Design review of an antibody Fv against the phosphocarrier protein HPr

The surface of HPr that this antibody covers is mostly helical, with loops along its edges. An exposed phenylalanine sits among aliphatic and small polar side chains, flanked by positively charged arginine and lysine. All structures and effects on binding described here are a computational model's estimates, presumably reasonable but never measured.

Target sequence: MYSVEVMLQNESGLHARPASQFVFISSKYKSTITVVKDGKEYNGKSILGILSMGAIKGVKLIIKAEGEDEKEAVEALVSIINSNFGE

Starting design: VH: QVQLVQSGAEVKKPGSSVKVSCKASGGSFEDSVISWVRQAPGQGLEYLGEVLVDASYKNYNKKFKGRVTITADKSTSTAYMELSSLRSEDTAVYYCARTDFGLDEIEGAFEYWGQGTMVTVSS VL: DVVMTQSPLSLPVTLGQPASISCRSSQSLLDGDGNNRLNWFQQRPGQSPRRLIYKASNRDSGVPDRFSGSGSGTDFTLKISRVEAEDVGVYYCMQFFNKHYTFGQGTKLEIK

Here is the predicted structure of the unmutated complex.
């Protein structure tokens, strides 16, 4: 298990296009990926799950992964979040 | 309907570079991934890499040791693949392929394919 | 890299008969979510490839139901229940478990 806490800084939050980018990147990895918002867990590889979070700018998330590529997965997802999804 | 139209055939000398274009129409180009795959004459398929069009994310096949550069231009809905330091072994048909994101979970790659671009490398 | 091995490489079939193509990977393609990261493609003569099956067993939209995929882990099968003339071409499996996607060698299906 590997996890990192991050905060959304982009104007769109984890919505629409950023959600699609997040899910695409998550789907590249073998690990189970979970996004935690307000203590609730969401499947990081589910577009409908990610959209349902309602995660807007300023929200803190925990990005968790479990599997052989767990660290690489979390680092890739944290990287796109910290780059504000190219916004 | 999504279409991918590639640039025309190229004949190149060893050591030079080639840049193949892939112009997309239909759907939302910004919500897509453009991947590149090649096929040498009479041979199978080989993945080169891909770009997530509206993001910094790219993935390359390590076999090519940085000879491949993949880019996208949202303003023209066009992706590019550049292969440098060409060798005769690079003679192949080069395909672009597209994966669109939707409401469904993203489960695989290469939903749509371009017509292919023949690149011939000869001395 | 994950090596994908197909058999047979050449598959002559009588019209209306079943066909079966095997694909084996050098490592398990089953991810942490229980998905097999394996797709099947068809390439008709002179055409670009077309995706038939994703995640081992899910048929793409517009693909006839005579095509089916099965298998898990390292061993996968594409079946055509009743071969038609339009099925002539080369069939490829592809793994997307490793980020550097790899294809099998291809199986050439011909009508005899």
């Amino acid at each position: 298990m590997y996890s990192v806490e991050v905060m959304l800084q982009n104007e769109s939050g984890l919505h629409a296009r950023p959600a699609s980018q997040f899910v695409f990147i998550s789907s590249k990895y073998k690990s189970t990926i979970t996004v935690v918002k307000d203590g609730k867990e969401y499947n990081g590889k589910s577009i409908l799950g990610i959209l349902s979070m309602g995660a807007i700018k300023g929200v803190k998330l925990i990005i968790k992964a479990e599997g052989e590529d767990e660290k690489e997965a979390v680092e890739a997802l944290v990287s796109i979040i910290n780059s504000n999804f190219g916004e | 309907q999504v279409q991918l139209v590639q640039s025309g055939a190229e004949v190149k000398k060893p050591g030079s570079s080639v840049k193949v274009s892939c112009k997309a129409s239909g759907g939302s180009f910004e919500d897509s991934v453009i991947s590149w795959v090649r096929q040498a004459p009479g041979q199978g398929l080989e993945y080169l890499g891909e770009v997530l069009v509206d993001a910094s994310y790219k993935n390359y096949n390590k076999k090519f040791k940085g000879r491949v550069t993949i880019t996208a231009d949202k303003s023209t809905s066009t992706a590019y693949m550049e292969l440098s330091s060409l060798r005769s072994e690079d003679t192949a048909v080069y395909y672009c392929a597209r994966t669109d994101f939707g409401l469904d979970e993203i489960e695989g790659a290469f939903e749509y394919w371009g017509q292919g671009t023949m690149v011939t490398v000869s001395s | 890299d994950v090596v994908m091995t197909q058999s047979p490489l050449s598959l002559p079939v009588t019209l209306g008969q079943p066909a079966s193509i095997s694909c084996r990977s050098s490592q398990s393609l089953l991810d942490g979510d229980g998905n097999n990261r394996l797709n099947w493609f068809q390439q008709r003569p002179g055409q670009s490839p077309r995706r038939l099956i994703y995640k081992a067993s899910n048929r793409d939209s517009g693909v006839p139901d005579r095509f089916s995929g099965s298998g898990s882990g390292t061993d996968f099968t594409l079946k055509i229940s009743r071969v038609e003339a339009e099925d002539v071409g080369v069939y490829y499996c592809m793994q997307f478990f490793n980020k550097h996607y790899t294809f099998g060698q291809g199986t050439k299906l011909e009508i005899k």

Numbering is sequential along each chain and follows no antibody scheme. Binder residues are marked VH or VL, and numbered residues without a chain label belong to HPr. Each candidate is built on the best design so far, called the reference, and compared with it.

In the starting design, VH Val33, VH Leu52, VH Tyr57, VH Phe101 and VH Ile106 gather around the target's Phe24. VH Asp31 and VH Asp54 form salt bridges with Arg17, while Lys28 pairs with VH Glu50 and hydrogen-bonds to VL Tyr101.

The first candidate is VH D31R + VH G102L, and the predicted outcome is a binder on par with the reference. In CDR-H1, VH Arg31 gives up the salt bridge to Arg17 and finds no lasting partner. In CDR-H3, VH Leu102 only grazes Ile47, as the glycine does. The lost bridge appears dispensable, perhaps because VH Asp54 also serves Arg17. Neither mutation is kept.

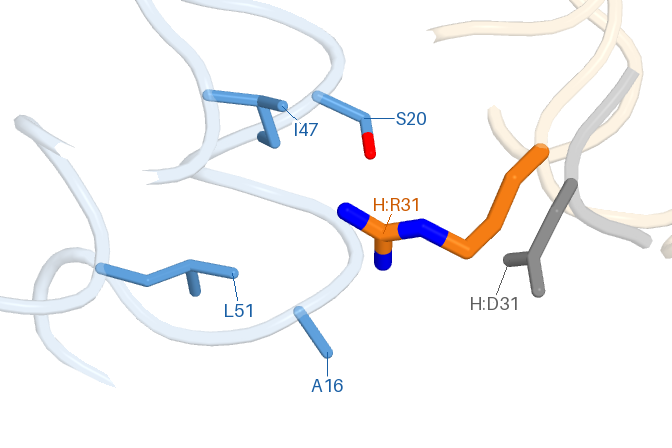
VH D31R with target Ala16, Ser20, Ile47 and Leu51, the old binder laid onto the new pose, showing the old side chain in gray, the new in orange and target residues in blue. Only one of the repeated predictions is pictured each time, with dashes for its possible hydrogen bonds; a bond that most other predictions lack is treated as absent in the text.

What VH L103D + VL R37M produces, by prediction, is essentially unaltered binding. VH Leu103 in CDR-H3 rests against Leu48, whereas the aspartate makes no stable contact. In CDR-L1, VL Arg37 hydrogen-bonds to the backbone of Ser27, a residue the methionine merely brushes. Removing a positive charge near Lys45 may offset these losses. The reference stands.

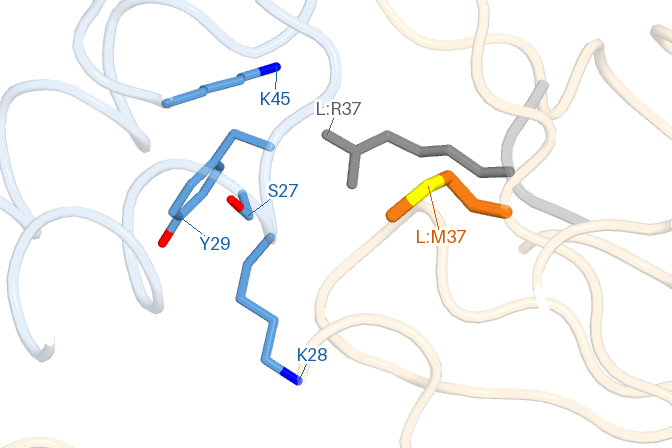
VL R37M with target Ser27, Lys28, Tyr29 and Lys45.

VH Y57F + VL G32D in the Fv likely makes a far better binder than the reference. In CDR-H2, VH Phe57 keeps the tyrosine's contacts with Phe24, Ile25 and Lys28 and also reaches Tyr29 and Ala76. In CDR-L1, a glycine that skims Lys30 and Thr32 becomes an aspartate hydrogen-bonded to Asn43. The pose shifts, bringing VH Ala55 against Ile80 and VL Asp33 into a hydrogen bond with Ser46. VH Asp54 loses its packing on Arg17 and backbone hydrogen bond to Gln21, and VL Arg37 its bond to Ser27. Shedding the hydroxyl may let the ring settle onto a largely nonpolar patch, but either mutation could drive the gain. Both are carried forward.

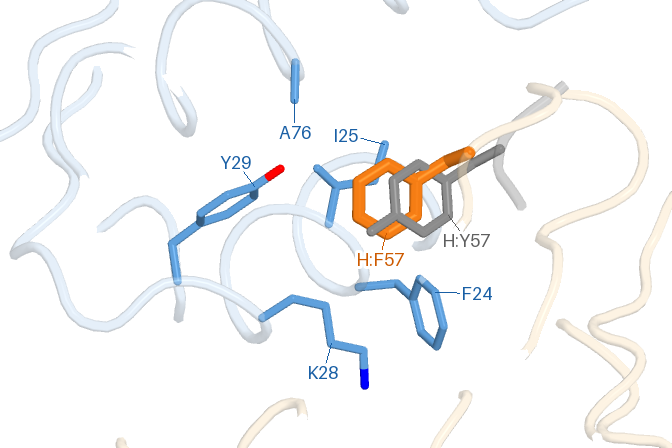
VH Y57F with target Phe24, Ile25, Lys28, Tyr29 and Ala76.

With VH E50Y + VL D32Y installed, the binder is expected to prove far inferior. VH Tyr50 in CDR-H2 lies against Phe24 and Lys28 but cannot replace the glutamate's salt bridge. VL Tyr32 leaves Asn43 for Lys30, Ser31 and Gly67, with hydrogen bonds to the backbones of Lys30 and Glu68. The binder moves, and despite some new contacts elsewhere, VH Phe57 comes away from Phe24, Lys28 and Tyr29. Gains at the rim seem poor compensation for a disturbed center, and the pair is dropped.

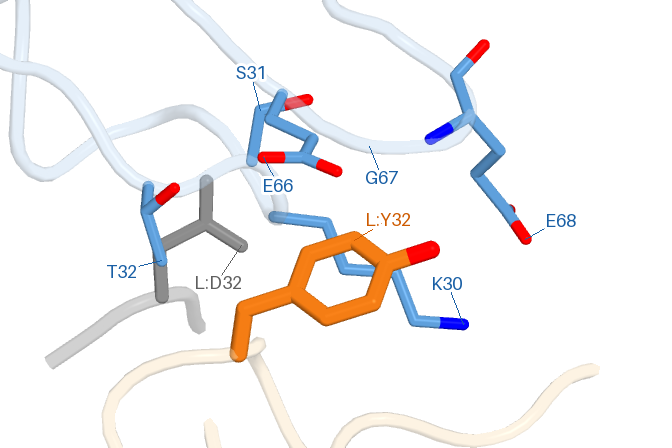
VL D32Y with target Lys30, Ser31, Gly67 and Glu68, the old binder laid onto the new pose.

The modelled interaction between HPr and the VH F57T + VL K99Q candidate suffers severely. No reliable pose emerges, so only the old contacts can be read. Threonine is probably too small to cover the patch under VH Phe57, and the CDR-L3 mutation replaces a lysine that leans on Lys28. The reference is retained.

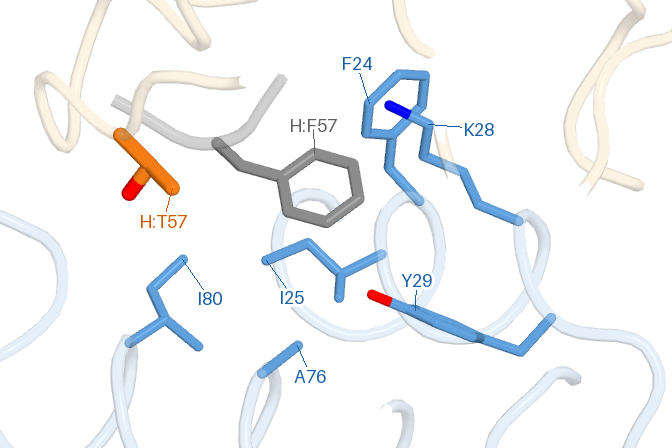
VH F57T with target Phe24, Ile25, Lys28, Tyr29, Ala76 and Ile80.

For VH L103Y + VL K99Y, the likely outcome is a binder level with the reference. VH Leu103 now touches Leu51, and tyrosine gives that up without settling elsewhere. VL Tyr99 lies against Lys28 as the lysine does. Both positions appear to tolerate a ring without profiting from it, and neither mutation is adopted.

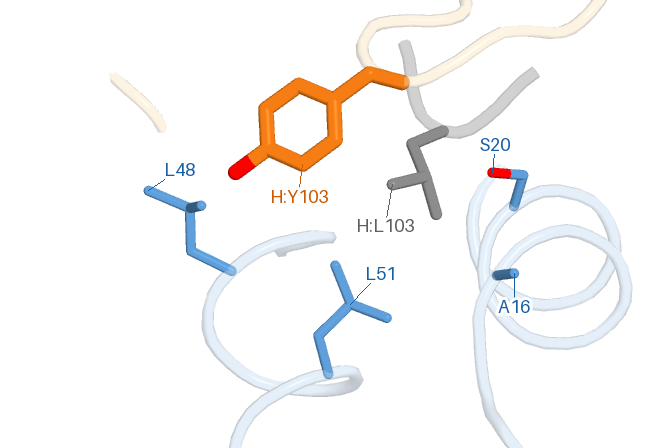
VH L103Y with target Ala16, Ser20, Leu48 and Leu51.

What VL D33Y + VL K99E yields is much weaker predicted binding. In the reference, VL Asp33 hydrogen-bonds to Ser46 and the backbone of Ile47 while touching Leu48. A short carboxylate suits such a site, and a bulky tyrosine plausibly does not. The candidate cannot be placed with confidence, however, and the glutamate may share the blame. Both are discarded.

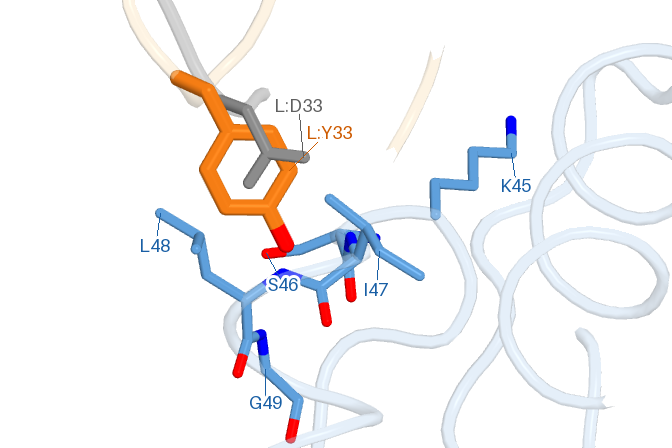
VL D33Y with target Lys45 through Gly49, the candidate laid onto the earlier design's pose.

VH L103D + VL D33L likely makes a poorer binder than the reference. VL Leu33 touches Lys45 and Ser46, but its side chain cannot make the aspartate's hydrogen bonds. VH Asp103 loses the Leu51 contact and again has no regular partner. The light chain gains contacts with Ser27, Lys28 and Lys30, while VH Phe57 loses Phe24, Lys28 and Tyr29. This suggests that the CDR-L1 hydrogen bonds help seat the whole Fv. The reference holds.

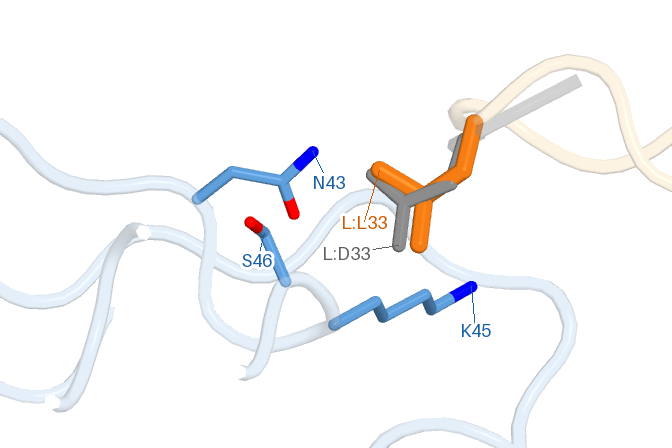
VL D33L with target Asn43, Lys45 and Ser46, the old binder laid onto the new pose.

With VH L103R + VL D32E installed, the binder is predicted to be roughly equivalent. VL Glu32 preserves the hydrogen bond to Asn43 and lays its longer chain against Asn43, Lys45 and Ser46. VH Arg103 trades Leu51 for Ala16, and VL Arg37 gains a hydrogen bond to Ser27. Either acid seems adequate at VL position 32, and the reference is unchanged.

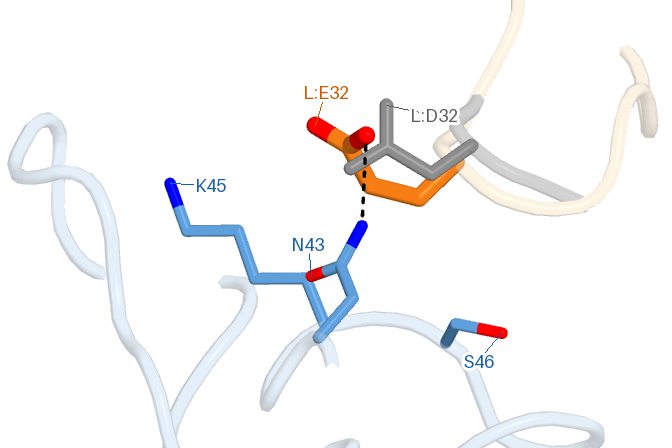
VL D32E with target Asn43, Lys45 and Ser46.

The computed interaction between HPr and the VH L52F + VL D33T candidate deteriorates sharply. Its pose is too uncertain to interpret. In the reference, VH Leu52 of CDR-H2 fits against Gln21, Phe24 and Ile25, where a ring might crowd its neighbors, and threonine may fail to reproduce the bonds of VL Asp33. Neither mutation goes forward.

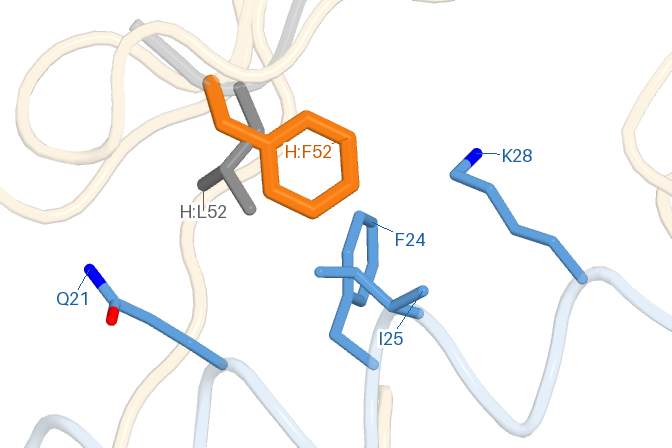
VH L52F with target Gln21, Phe24, Ile25 and Lys28.

For VH F101L + VH L103D, the predicted outcome is a tighter binder than the reference. VH Leu101 keeps the phenylalanine's contacts with Gln21 and Phe24, loses Ser20, and adds a backbone hydrogen bond to Arg17. VH Asp103 leaves Leu51 to touch Ala16 and form a salt bridge with Arg17, while VH Asp54 loses its own bridge. VH Ile106 also reaches Ile47. The same aspartate finds no partner in the candidates with VH Phe101, so the smaller leucine may let CDR-H3 turn toward Arg17. The pair becomes part of the reference.

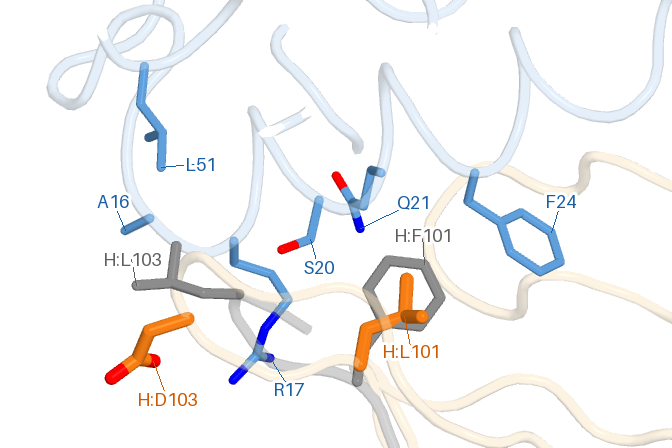
VH F101L + VH L103D with target Ala16, Arg17, Ser20, Gln21, Phe24 and Leu51.

What VH L101F + VL D33K produces in the model is far weaker binding. The restored phenylalanine covers Ser20 and Phe24 but lacks the backbone bond to Arg17. VL Lys33 abandons Ser46, Ile47 and Leu48 and bonds to the backbone of Lys45, bringing a positive charge to a basic residue. The pose shifts, and although VH Asp54 regains its salt bridge, VH Phe57 loses Lys28. The reversion and the charge reversal may both contribute, and neither is kept.

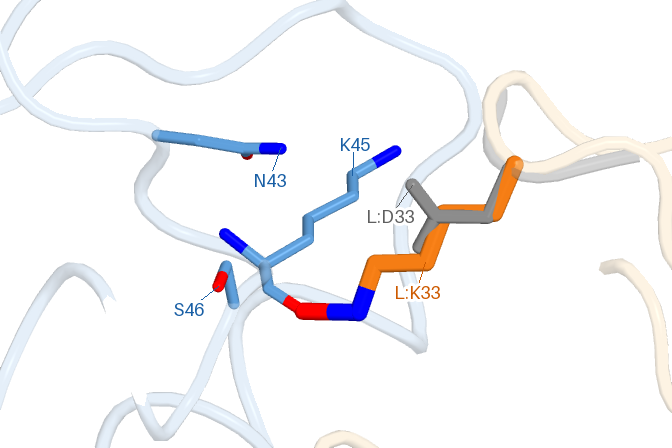
VL D33K with target Asn43, Lys45 and Ser46, the old binder laid onto the new pose.

VH D54S + VL D33L likely gives a poorer binder than the reference. In CDR-H2, VH Ser54 exchanges contact with Gly86 for a hydrogen bond to Gln21. VL Leu33 again touches Lys45 and Ser46 without hydrogen bonding, while VH Phe57 loses Lys28 and Tyr29 and VH Ile106 loses Ile47. The resemblance to the earlier VL D33L candidate points to the leucine as the probable cause. The reference stays.

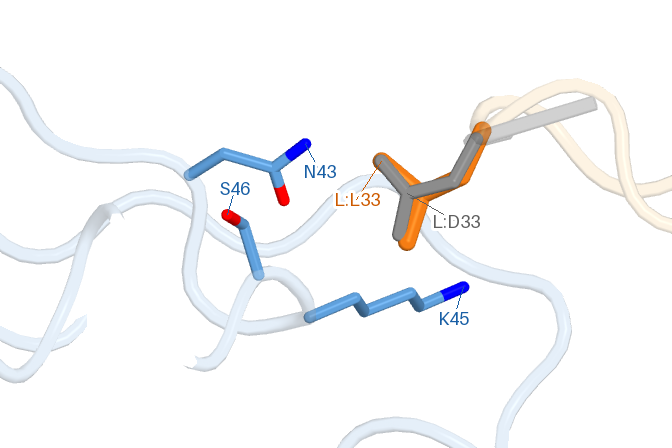
VL D33L with target Asn43, Lys45 and Ser46, the old binder superimposed on the new pose.

With VH D54R + VL R37I installed, the binder is expected to prove about equivalent. VH Arg54 rests on Gly86 as the aspartate does, and VL Ile37 gives up only a faint touch on Ser27. Neither original side chain appears to contribute much in this pose, and the mutations are set aside.

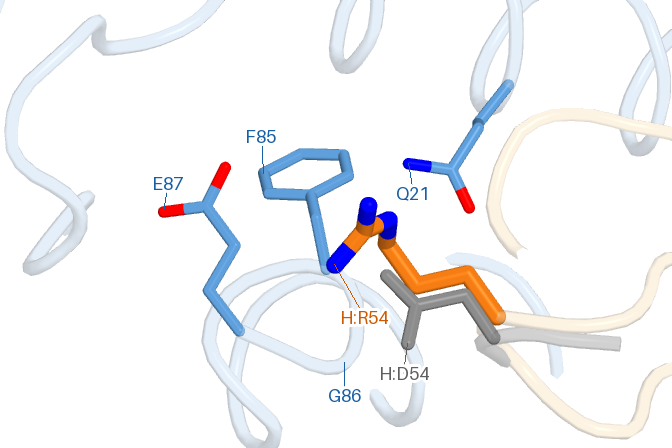
VH D54R with target Gln21, Phe85, Gly86 and Glu87.

The predicted interaction between HPr and the VH N59W + VH D103I candidate suffers. In CDR-H2, VH Trp59 reaches Lys28, whereas the asparagine has no persistent contact. VH Ile103 forfeits Ala16 and the Arg17 salt bridge and only skims Ser20, Ile47 and Leu51. VH Phe57 also loses Phe24, and VH Ile106 loses Ile47. The missing bridge, crowding by tryptophan, or both could be responsible. The pair is dropped.

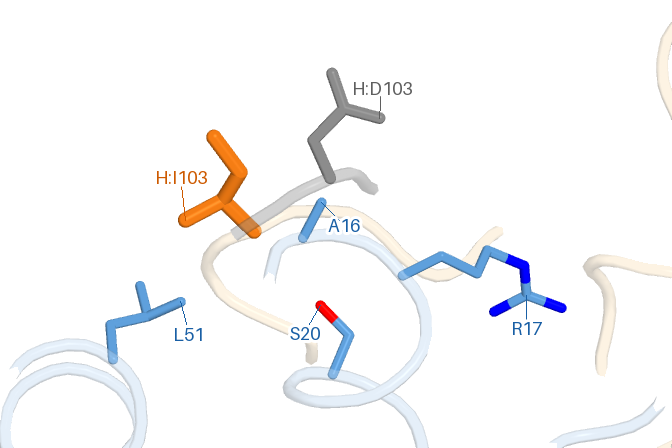
VH D103I with target Ala16, Arg17, Ser20 and Leu51.

For VH D31N + VH D54S, the computed outcome is a tighter binder than the reference. VH Asn31 still lies against Arg17 but gives up its salt bridge, and VH Ser54 again trades Gly86 for a hydrogen bond to Gln21. With VH Asp103 paired to Arg17, neutral polar groups may cost less to bury than further carboxylates. The separate contributions are unresolved, and both mutations are kept.

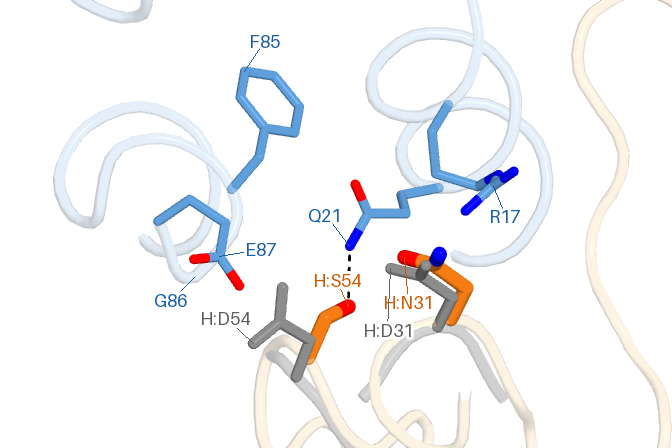
VH D31N + VH D54S with target Arg17, Gln21, Phe85, Gly86 and Glu87.

This last candidate is the best overall, carrying VH D31N + VH D54S + VH Y57F + VH F101L + VH L103D + VL G32D. It is predicted to bind far better than the starting design, and its interface is modelled with confidence.

Final design: VH: QVQLVQSGAEVKKPGSSVKVSCKASGGSFENSVISWVRQAPGQGLEYLGEVLVSASFKNYNKKFKGRVTITADKSTSTAYMELSSLRSEDTAVYYCARTDLGDDEIEGAFEYWGQGTMVTVSS VL: DVVMTQSPLSLPVTLGQPASISCRSSQSLLDDDGNNRLNWFQQRPGQSPRRLIYKASNRDSGVPDRFSGSGSGTDFTLKISRVEAEDVGVYYCMQFFNKHYTFGQGTKLEIK

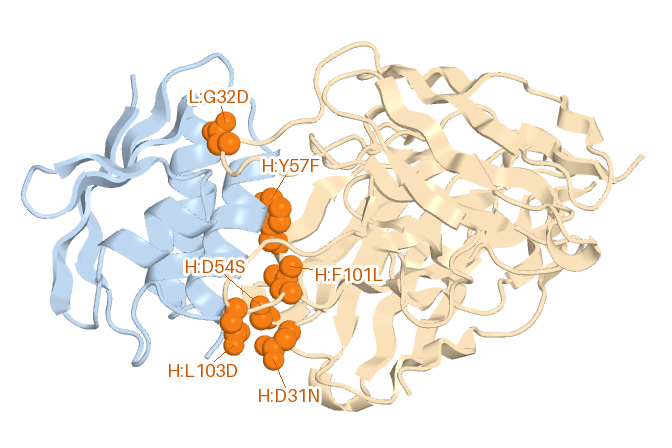
The whole final complex, with HPr in pale blue, the binder in pale orange and side chains that differ from the start as orange spheres.

The predictions favor a nonpolar center over the target's Phe24 and Ile25, built from VH Val33, VH Leu52, VH Phe57 and VH Leu101, with VH Ile106 alongside on Val23 and Ile47. Around it they favor well-placed acids: VH Glu50 for Lys28, VH Asp103 for Arg17 when VH Leu101 accompanies it, aspartate or glutamate at VL position 32 for Asn43, and VL Asp33 for Ser46 and the Ile47 backbone. Small neutral polar residues then suit VH positions 31 and 54, while VL position 37 appears permissive.

Because mutations come in pairs, each preference is an inference. The firmest warning is against replacing VL Asp33, since every candidate that does so is predicted to bind worse. The predictions also caution against aromatic bulk at VH positions 50, 52 and 59 or VL position 32, against a small residue at VH position 57, and against new contacts that come at the cost of VH Phe57's seat on the target.